Designing a minibinder for a carboxymuconolactone decarboxylase family protein

The starting design is a 69-residue minibinder that rests a helix and neighboring strands and loops against a carboxymuconolactone decarboxylase family protein from Actinomycetes.

Target: MPSRHDPEGSPGPAADALPDAGPRLSPLLEGRDERQVRALEPWGGERAANVFATLVRHTDLFEVWSPFAYKLLMDSALTPRLRELVILRVSWRIASSYEWGHHVRLARRAGLADGEIEALATPDPKLDSAFERTLVAATDELLADDEISAATWSGIGPELTSEQRVELVFLVGGYRMLASALRTLGVAAERPLPPLGHSSVPADSM

Starting binder: MIKEIEYEGKTYYADLKKVDDHYKVKLFRYDKNGEKLSLSPLLDIPDKELKERILKIIKGTYFFNDFDD

A model of the two together, with the target as the first chain:
Amino acid sequence: MPSRHDPEGSPGPAADALPDAGPRLSPLLEGRDERQVRALEPWGGERAANVFATLVRHTDLFEVWSPFAYKLLMDSALTPRLRELVILRVSWRIASSYEWGHHVRLARRAGLADGEIEALATPDPKLDSAFERTLVAATDELLADDEISAATWSGIGPELTSEQRVELVFLVGGYRMLASALRTLGVAAERPLPPLGHSSVPADSM
Amino acid sequence: MIKEIEYEGKTYYADLKKVDDHYKVKLFRYDKNGEKLSLSPLLDIPDKELKERILKIIKGTYFFNDFDD
Repeated sequence: MPSRHDPEGSPGPAADALPDAGPRLSPLLEGRDERQVRALEPWGGERAANVFATLVRHTDLFEVWSPFAYKLLMDSALTPRLRELVILRVSWRIASSYEWGHHVRLARRAGLADGEIEALATPDPKLDSAFERTLVAATDELLADDEISAATWSGIGPELTSEQRVELVFLVGGYRMLASALRTLGVAAERPLPPLGHSSVPADSM
Repeated sequence: MIKEIEYEGKTYYADLKKVDDHYKVKLFRYDKNGEKLSLSPLLDIPDKELKERILKIIKGTYFFNDFDD
């Protein structure tokens, strides 16, 4: 059977969401019922980002998804640096400009330098840490093959606890699923954000 | 019981209710206008991990709640 991943077919700008079309499902910014108001409280309430304001339109699903997302994003067993490294890599590989743009800021707070952020948007990121390069490989393999290879697993397993290893897999899958929703529903950025692969907002967009 | 937590010049609050060897926790803060901003769902945190987990969450919430001040 043919491989699901073409090594030469890395995702890139051509796979970006269709800009300019506006959202297919608009964020719920006004007229929220009491349940929706409560469901958005962990995510900034009235200031909730468009991803949450959009997904809350299906309140039943949002209410069960939200604790899962919160654990992966806010209360993760992974360190903030490793979490953001993985999320940025997923964002690049799936071409989610929304995830990329929002997570550049968090990545900086987690200690990623601009050069490291931009390196994650290349086929072979030149990160100084051998473990972090292996983590990128694990992320790429999960996205391409739906499984971390035995060789890559040997390099990451001893460095992470059992909980962290489970969270790594769910973080990659969770952000893959979220990227599909963002791109399919056309969720737009709330403000200028660093474009896919970039660490800063272009000066001419301010 | 409400506990105040200072982090990077901002005051955060943890509303705690002890249940057996865990705490039920709601995290929040106030914006510049005095409006309450919720920072978490209802969390269930073991006693031994309470301080460490709350601080980690506070660090993580900057993404969506730093627009006001």

The binder's Phe63 and Phe64 lie against a largely hydrophobic target surface, while its residues 39 to 43 gather around target Tyr70. Binder Lys26, Asp31, Arg53 and Asp66 form salt bridges with target Glu41, Arg47, Asp75 and Arg105, respectively.

Nothing here is measured in a lab: every structure and outcome is computed. Each candidate carries binder mutations and is compared with the template, the best design so far.

1. What happens with I57L in the binder's helix and D68N in its tail? Prediction: the modelled interface is about as good as before. The pose shifts, and Leu57 meets target Glu41 where Ile57 met Asp75. Residue 68 loses a marginal contact, and a salt bridge to target Arg47 disappears. The template stays.

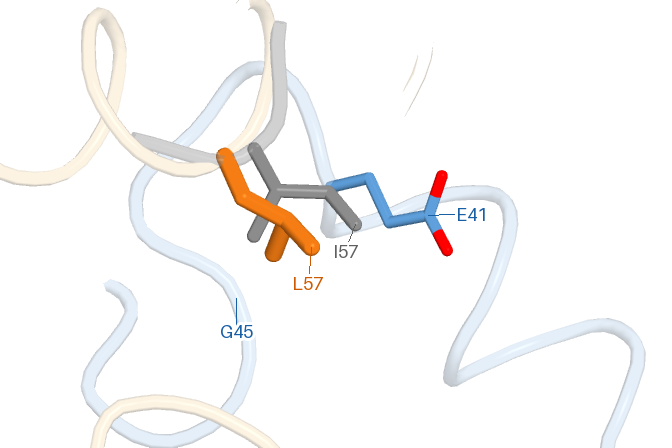
I57L near target Glu41 and Gly45, with the old binder overlaid on the new pose (old side chain gray, new orange, target blue). Here and below, any dashes link polar atoms that lie close in one sampled model; the text counts only contacts that most of the models share.

2. How do the helix mutations F63W and F64H fare? Prediction: the calculation has no clear preference, so neither is kept. His64 only grazes the target, but Trp63 takes over target Phe52, Leu73 and Met74, previously covered by Phe64. One aromatic ring may be substituting for another.

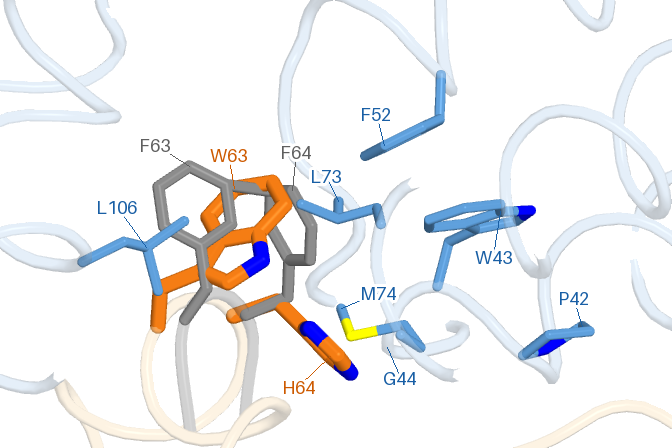
F63W and F64H near target Trp43, Phe52, Leu73 and Met74.

3. What about I57E in the helix with F67N in the tail? Prediction: the candidate is disfavored and dropped. No reliable pose emerges, so its contacts cannot be read. Ile57 lay against target Asp75, where a glutamate might be repelled, but Phe67, which brushed target Arg47, changes too.

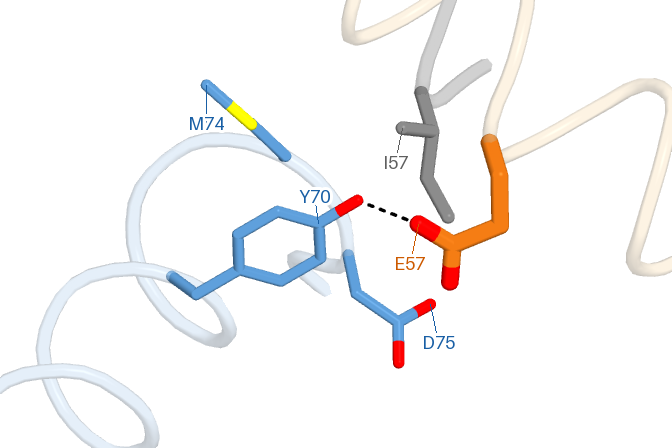
I57E near target Tyr70, Met74 and Asp75.

4. What does G60N do in the helix? Prediction: the modelled interface improves greatly, giving a new template. Gly60 scarcely reached target Met74. Asn60 nestles against it and hydrogen-bonds to both its backbone and target Arg83. An amide can donate and accept hydrogen bonds, which probably suits this site. The pose shifts, and binder Asp31 loses its salt bridge.

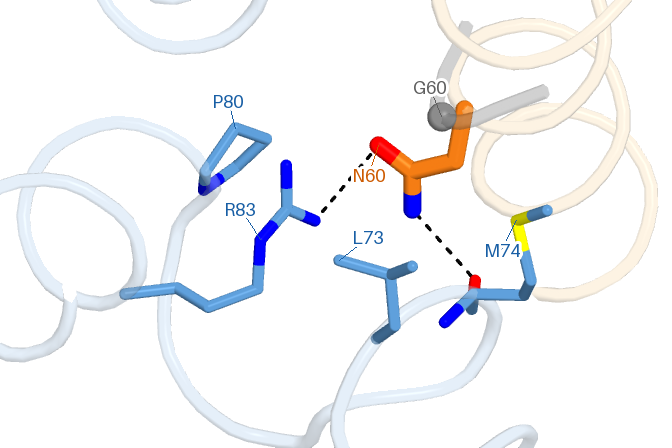
G60N near target Met74, Pro80 and Arg83.

5. How does the calculation treat K56R in the helix with D68N in the tail? Prediction: it disfavors the pair, and the template stands. Arg56 keeps the lysine's hydrogen bond to the backbone of target Ser76 and adds a salt bridge to Asp75, but approaches the positive Lys71. Repulsion may offset the gain, though Asn68, now brushing target Arg47, could also contribute.

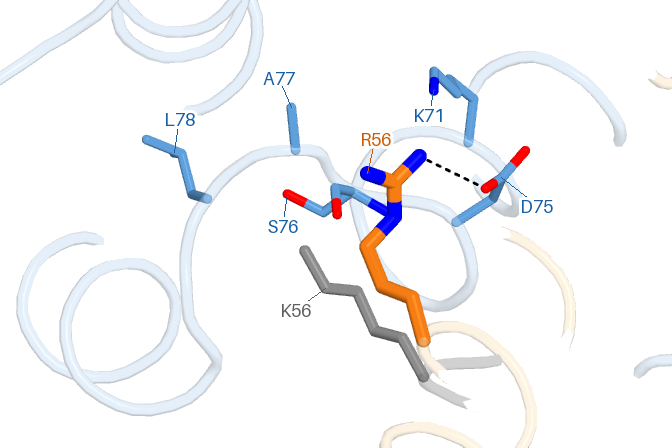
K56R near target Lys71, Asp75 and Ser76.

6. What follows from D66E alone, just past the helix? Prediction: the modelled interface deteriorates, so the mutation is set aside. Asp66 has no stable contact in this template, whereas the longer Glu66 forms a salt bridge with target Arg191. The contacts do not explain the decline.

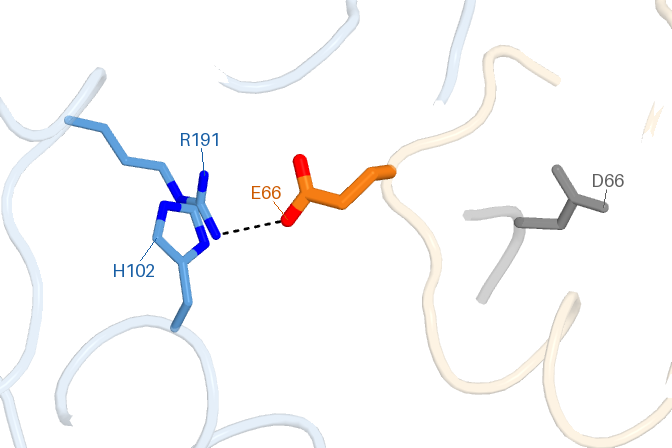
D66E near target His102 and Arg191, with the old binder overlaid on the new pose.

7. What comes of F63L and N65Y at the helix's end? Prediction: the modelled interface holds level, and the template is retained. Leu63 keeps target Arg109, adding a backbone hydrogen bond there and contact with Pro80. Tyr65 extends the asparagine's hydrogen bonding from target Pro42 to Gly44. Binder Phe64 loses target Phe52, perhaps cancelling these gains.

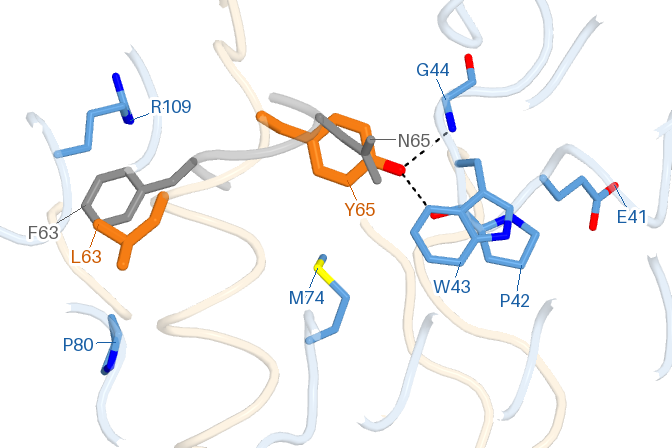
N65Y and F63L near target Pro42, Gly44, Pro80 and Arg109.

8. How does F64Y, which adds one hydroxyl, compare? Prediction: it is disfavored and discarded. Tyr64 still touches target Phe52, Leu73, Met74 and Leu106, but loses Trp43. A polar hydroxyl probably fits poorly in this hydrophobic pocket.

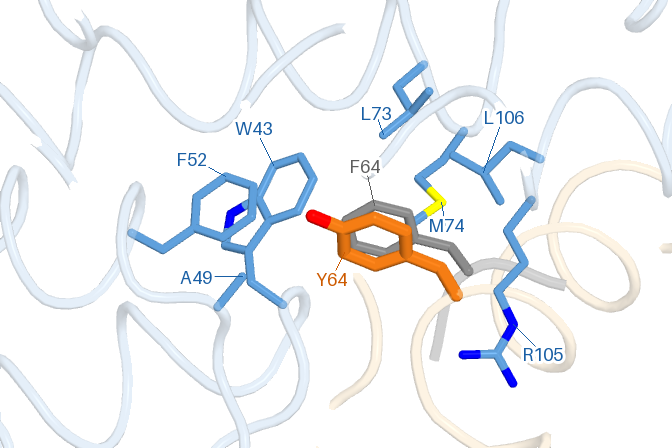
F64Y near target Trp43, Phe52, Leu73, Met74 and Leu106.

9. What is the effect of F63D with N65F? Prediction: the calculation favors this candidate, which becomes the template. Asp63 stays against target Arg109 and adds backbone hydrogen bonds to Arg105 and Arg109, whose positive charges may suit an acid. Phe65 trades a hydrogen bond to target Pro42 for packing against Trp43 and Gly44. Binder Lys56 also gains a salt bridge to target Asp75. Neither mutation can be credited alone.

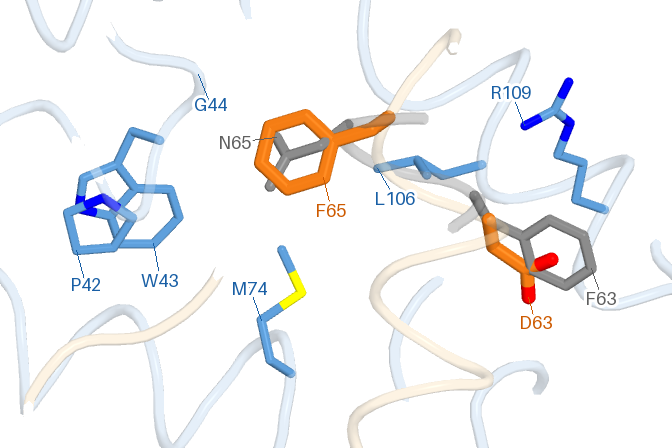
N65F and F63D near target Trp43, Gly44 and Arg109.

10. What results from K26A and L27I in a strand, plus I57L? Prediction: the modelled interface deteriorates, and all three are dropped. Ala26 loses a faint contact with target Glu41, and residue 27 remains outside the interface. Leu57 matches the isoleucine's contacts with target Tyr70, Met74 and Asp75. Binder Arg53 and Lys56 lose some contact with that aspartate, a possible cause.

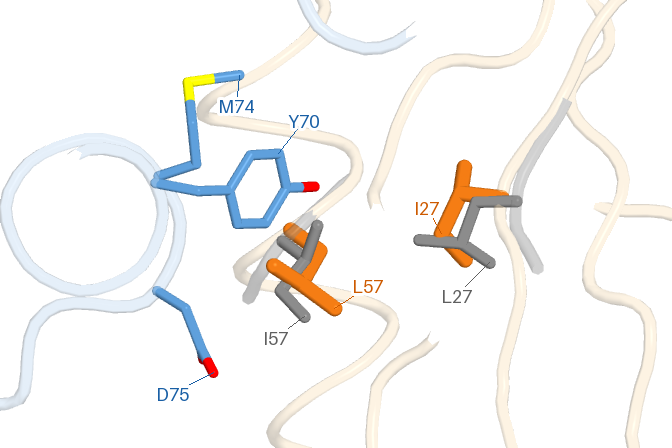
I57L and L27I, with target Tyr70, Met74 and Asp75.

11. How do S38K in a strand and N60G and D63Q in the helix combine? Prediction: the candidate is strongly disfavored, and the template stays. Lys38 adds a salt bridge to target Glu41, but Gly60 loses the hydrogen bonds to target Met74 and Arg83, and Gln63 loses those to Arg105 and Arg109. Given candidate 4, removing Asn60 is probably a major cost.

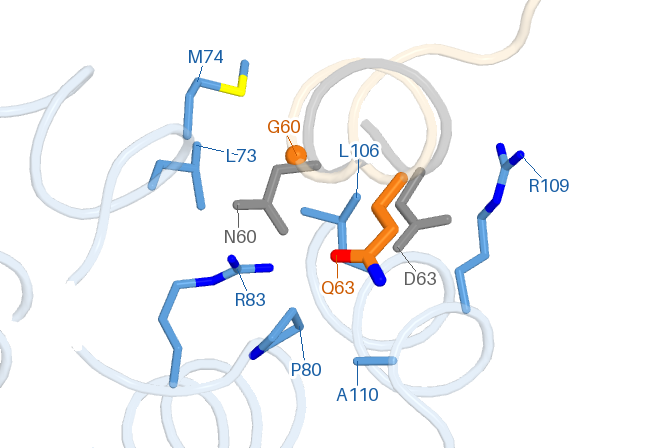
D63Q and N60G near target Met74, Arg83 and Arg109.

12. What does K48S in the helix do alongside D66E? Prediction: there is no appreciable change, and neither is adopted. Residue 48 has no lasting target contact in either form. Glu66 replaces the aspartate's glancing contacts with salt bridges to target Arg105 and Arg191 and a backbone hydrogen bond to Arg47, yet no overall benefit follows.

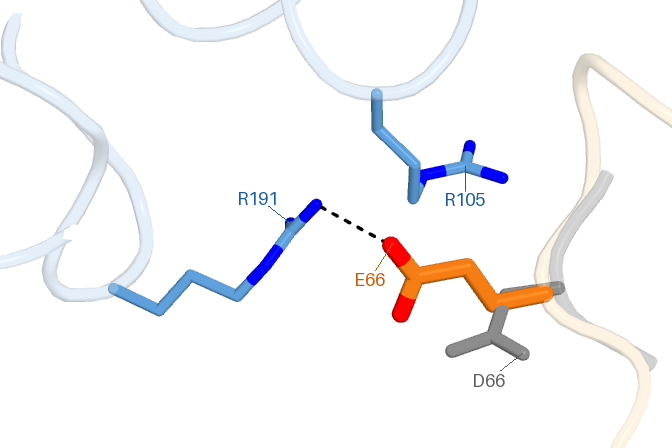
D66E near target Arg105 and Arg191.

13. Where do the helix mutations R53N, I57M and N60S lead? Prediction: the modelled interface deteriorates sharply, so the template remains. Asn53 loses the salt bridge to target Asp75, and Met57 loses contact with target Tyr70 and Met74. Ser60 keeps the hydrogen bond to Met74 but seems too short to reach target Arg83. Any of these losses could contribute.

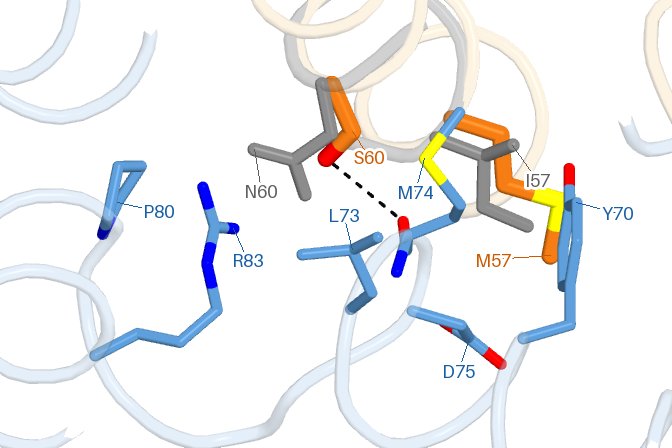
N60S and I57M near target Tyr70, Met74, Asp75 and Arg83.

14. What about L39F in a loop with K56Q in the helix? Prediction: the calculation is essentially indifferent, and neither carries forward. Residue 39 still hydrogen-bonds to target Tyr70 through its backbone. Gln56 keeps the bond to target Ser76, shedding both attraction to Asp75 and proximity to the like-charged Lys71, which may balance out.

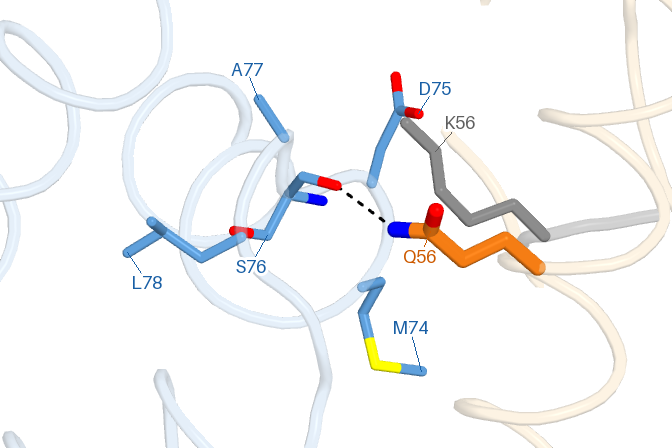
K56Q near target Asp75 and Ser76.

15. How do S38I in a strand, T61V in the helix and D66E fare together? Prediction: the modelled interface improves, and all three enter the template. Ile38 rests on target Glu41 as serine did, and Val61, like threonine, only skims target Tyr70 and Met74. Glu66 again bridges target Arg105 and Arg191. Since D66E gave no gain in candidates 6 and 12, the two more hydrophobic side chains may matter, though neither is tested alone.

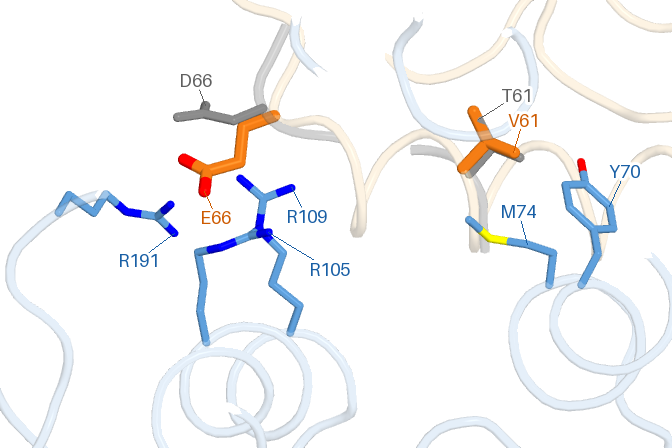
D66E and T61V near target Tyr70, Met74, Arg105 and Arg191.

16. What happens with N60G, D63L and E66D? Prediction: the calculation strongly disfavors the candidate, which is dropped. The binder adopts a different pose. Gly60 loses the hydrogen bonds to target Met74 and Arg83, Leu63 leaves the target's arginines for Met74 and Leu106, and Asp66 lacks both salt bridges. Together, these polar contacts probably help set the pose.

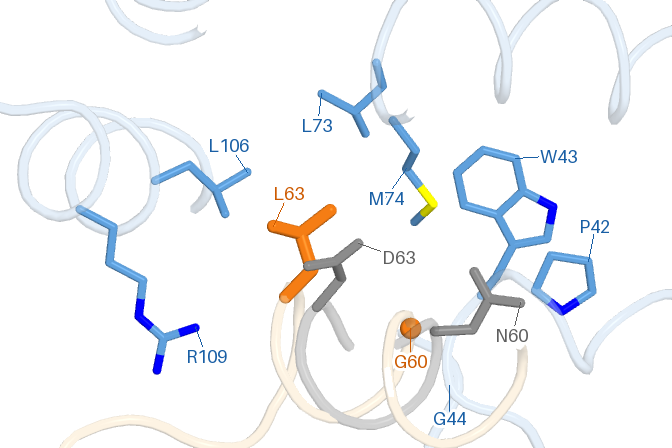
N60G and D63L near target Met74, Leu106 and Arg109, with the old binder overlaid on the new pose.

Candidate 15 is the best overall, carrying S38I, G60N, T61V, F63D, N65F and D66E. Its interface is confidently predicted and greatly favored over the starting one.

Final binder: MIKEIEYEGKTYYADLKKVDDHYKVKLFRYDKNGEKLILSPLLDIPDKELKERILKIIKNVYDFFEFDD

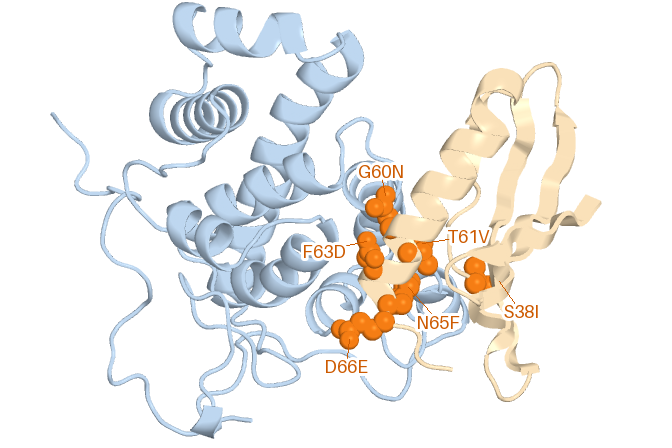
The final complex, with the target pale blue, the binder pale orange and side chains that differ from the start as orange spheres.

For this target, the predictions most clearly favor asparagine at binder position 60, linking target Met74 and Arg83, and phenylalanine over tyrosine at 64, in the pocket lined by target Trp43, Phe52, Leu73, Met74 and Leu106. Binder Asp63 beside the target's arginines and Phe65 against target Trp43 are favored as a pair. Glu66 is favored only alongside Ile38 and Val61. The best model also keeps binder Arg53 paired with target Asp75, and the hydrophobic Ile57 and residues 39 to 43 against target Tyr70.

The predictions argue against combinations that shrink residue 60 and, less certainly, against an acid at 57 or arginine at 56. An added salt bridge does not by itself ensure a better modelled interface.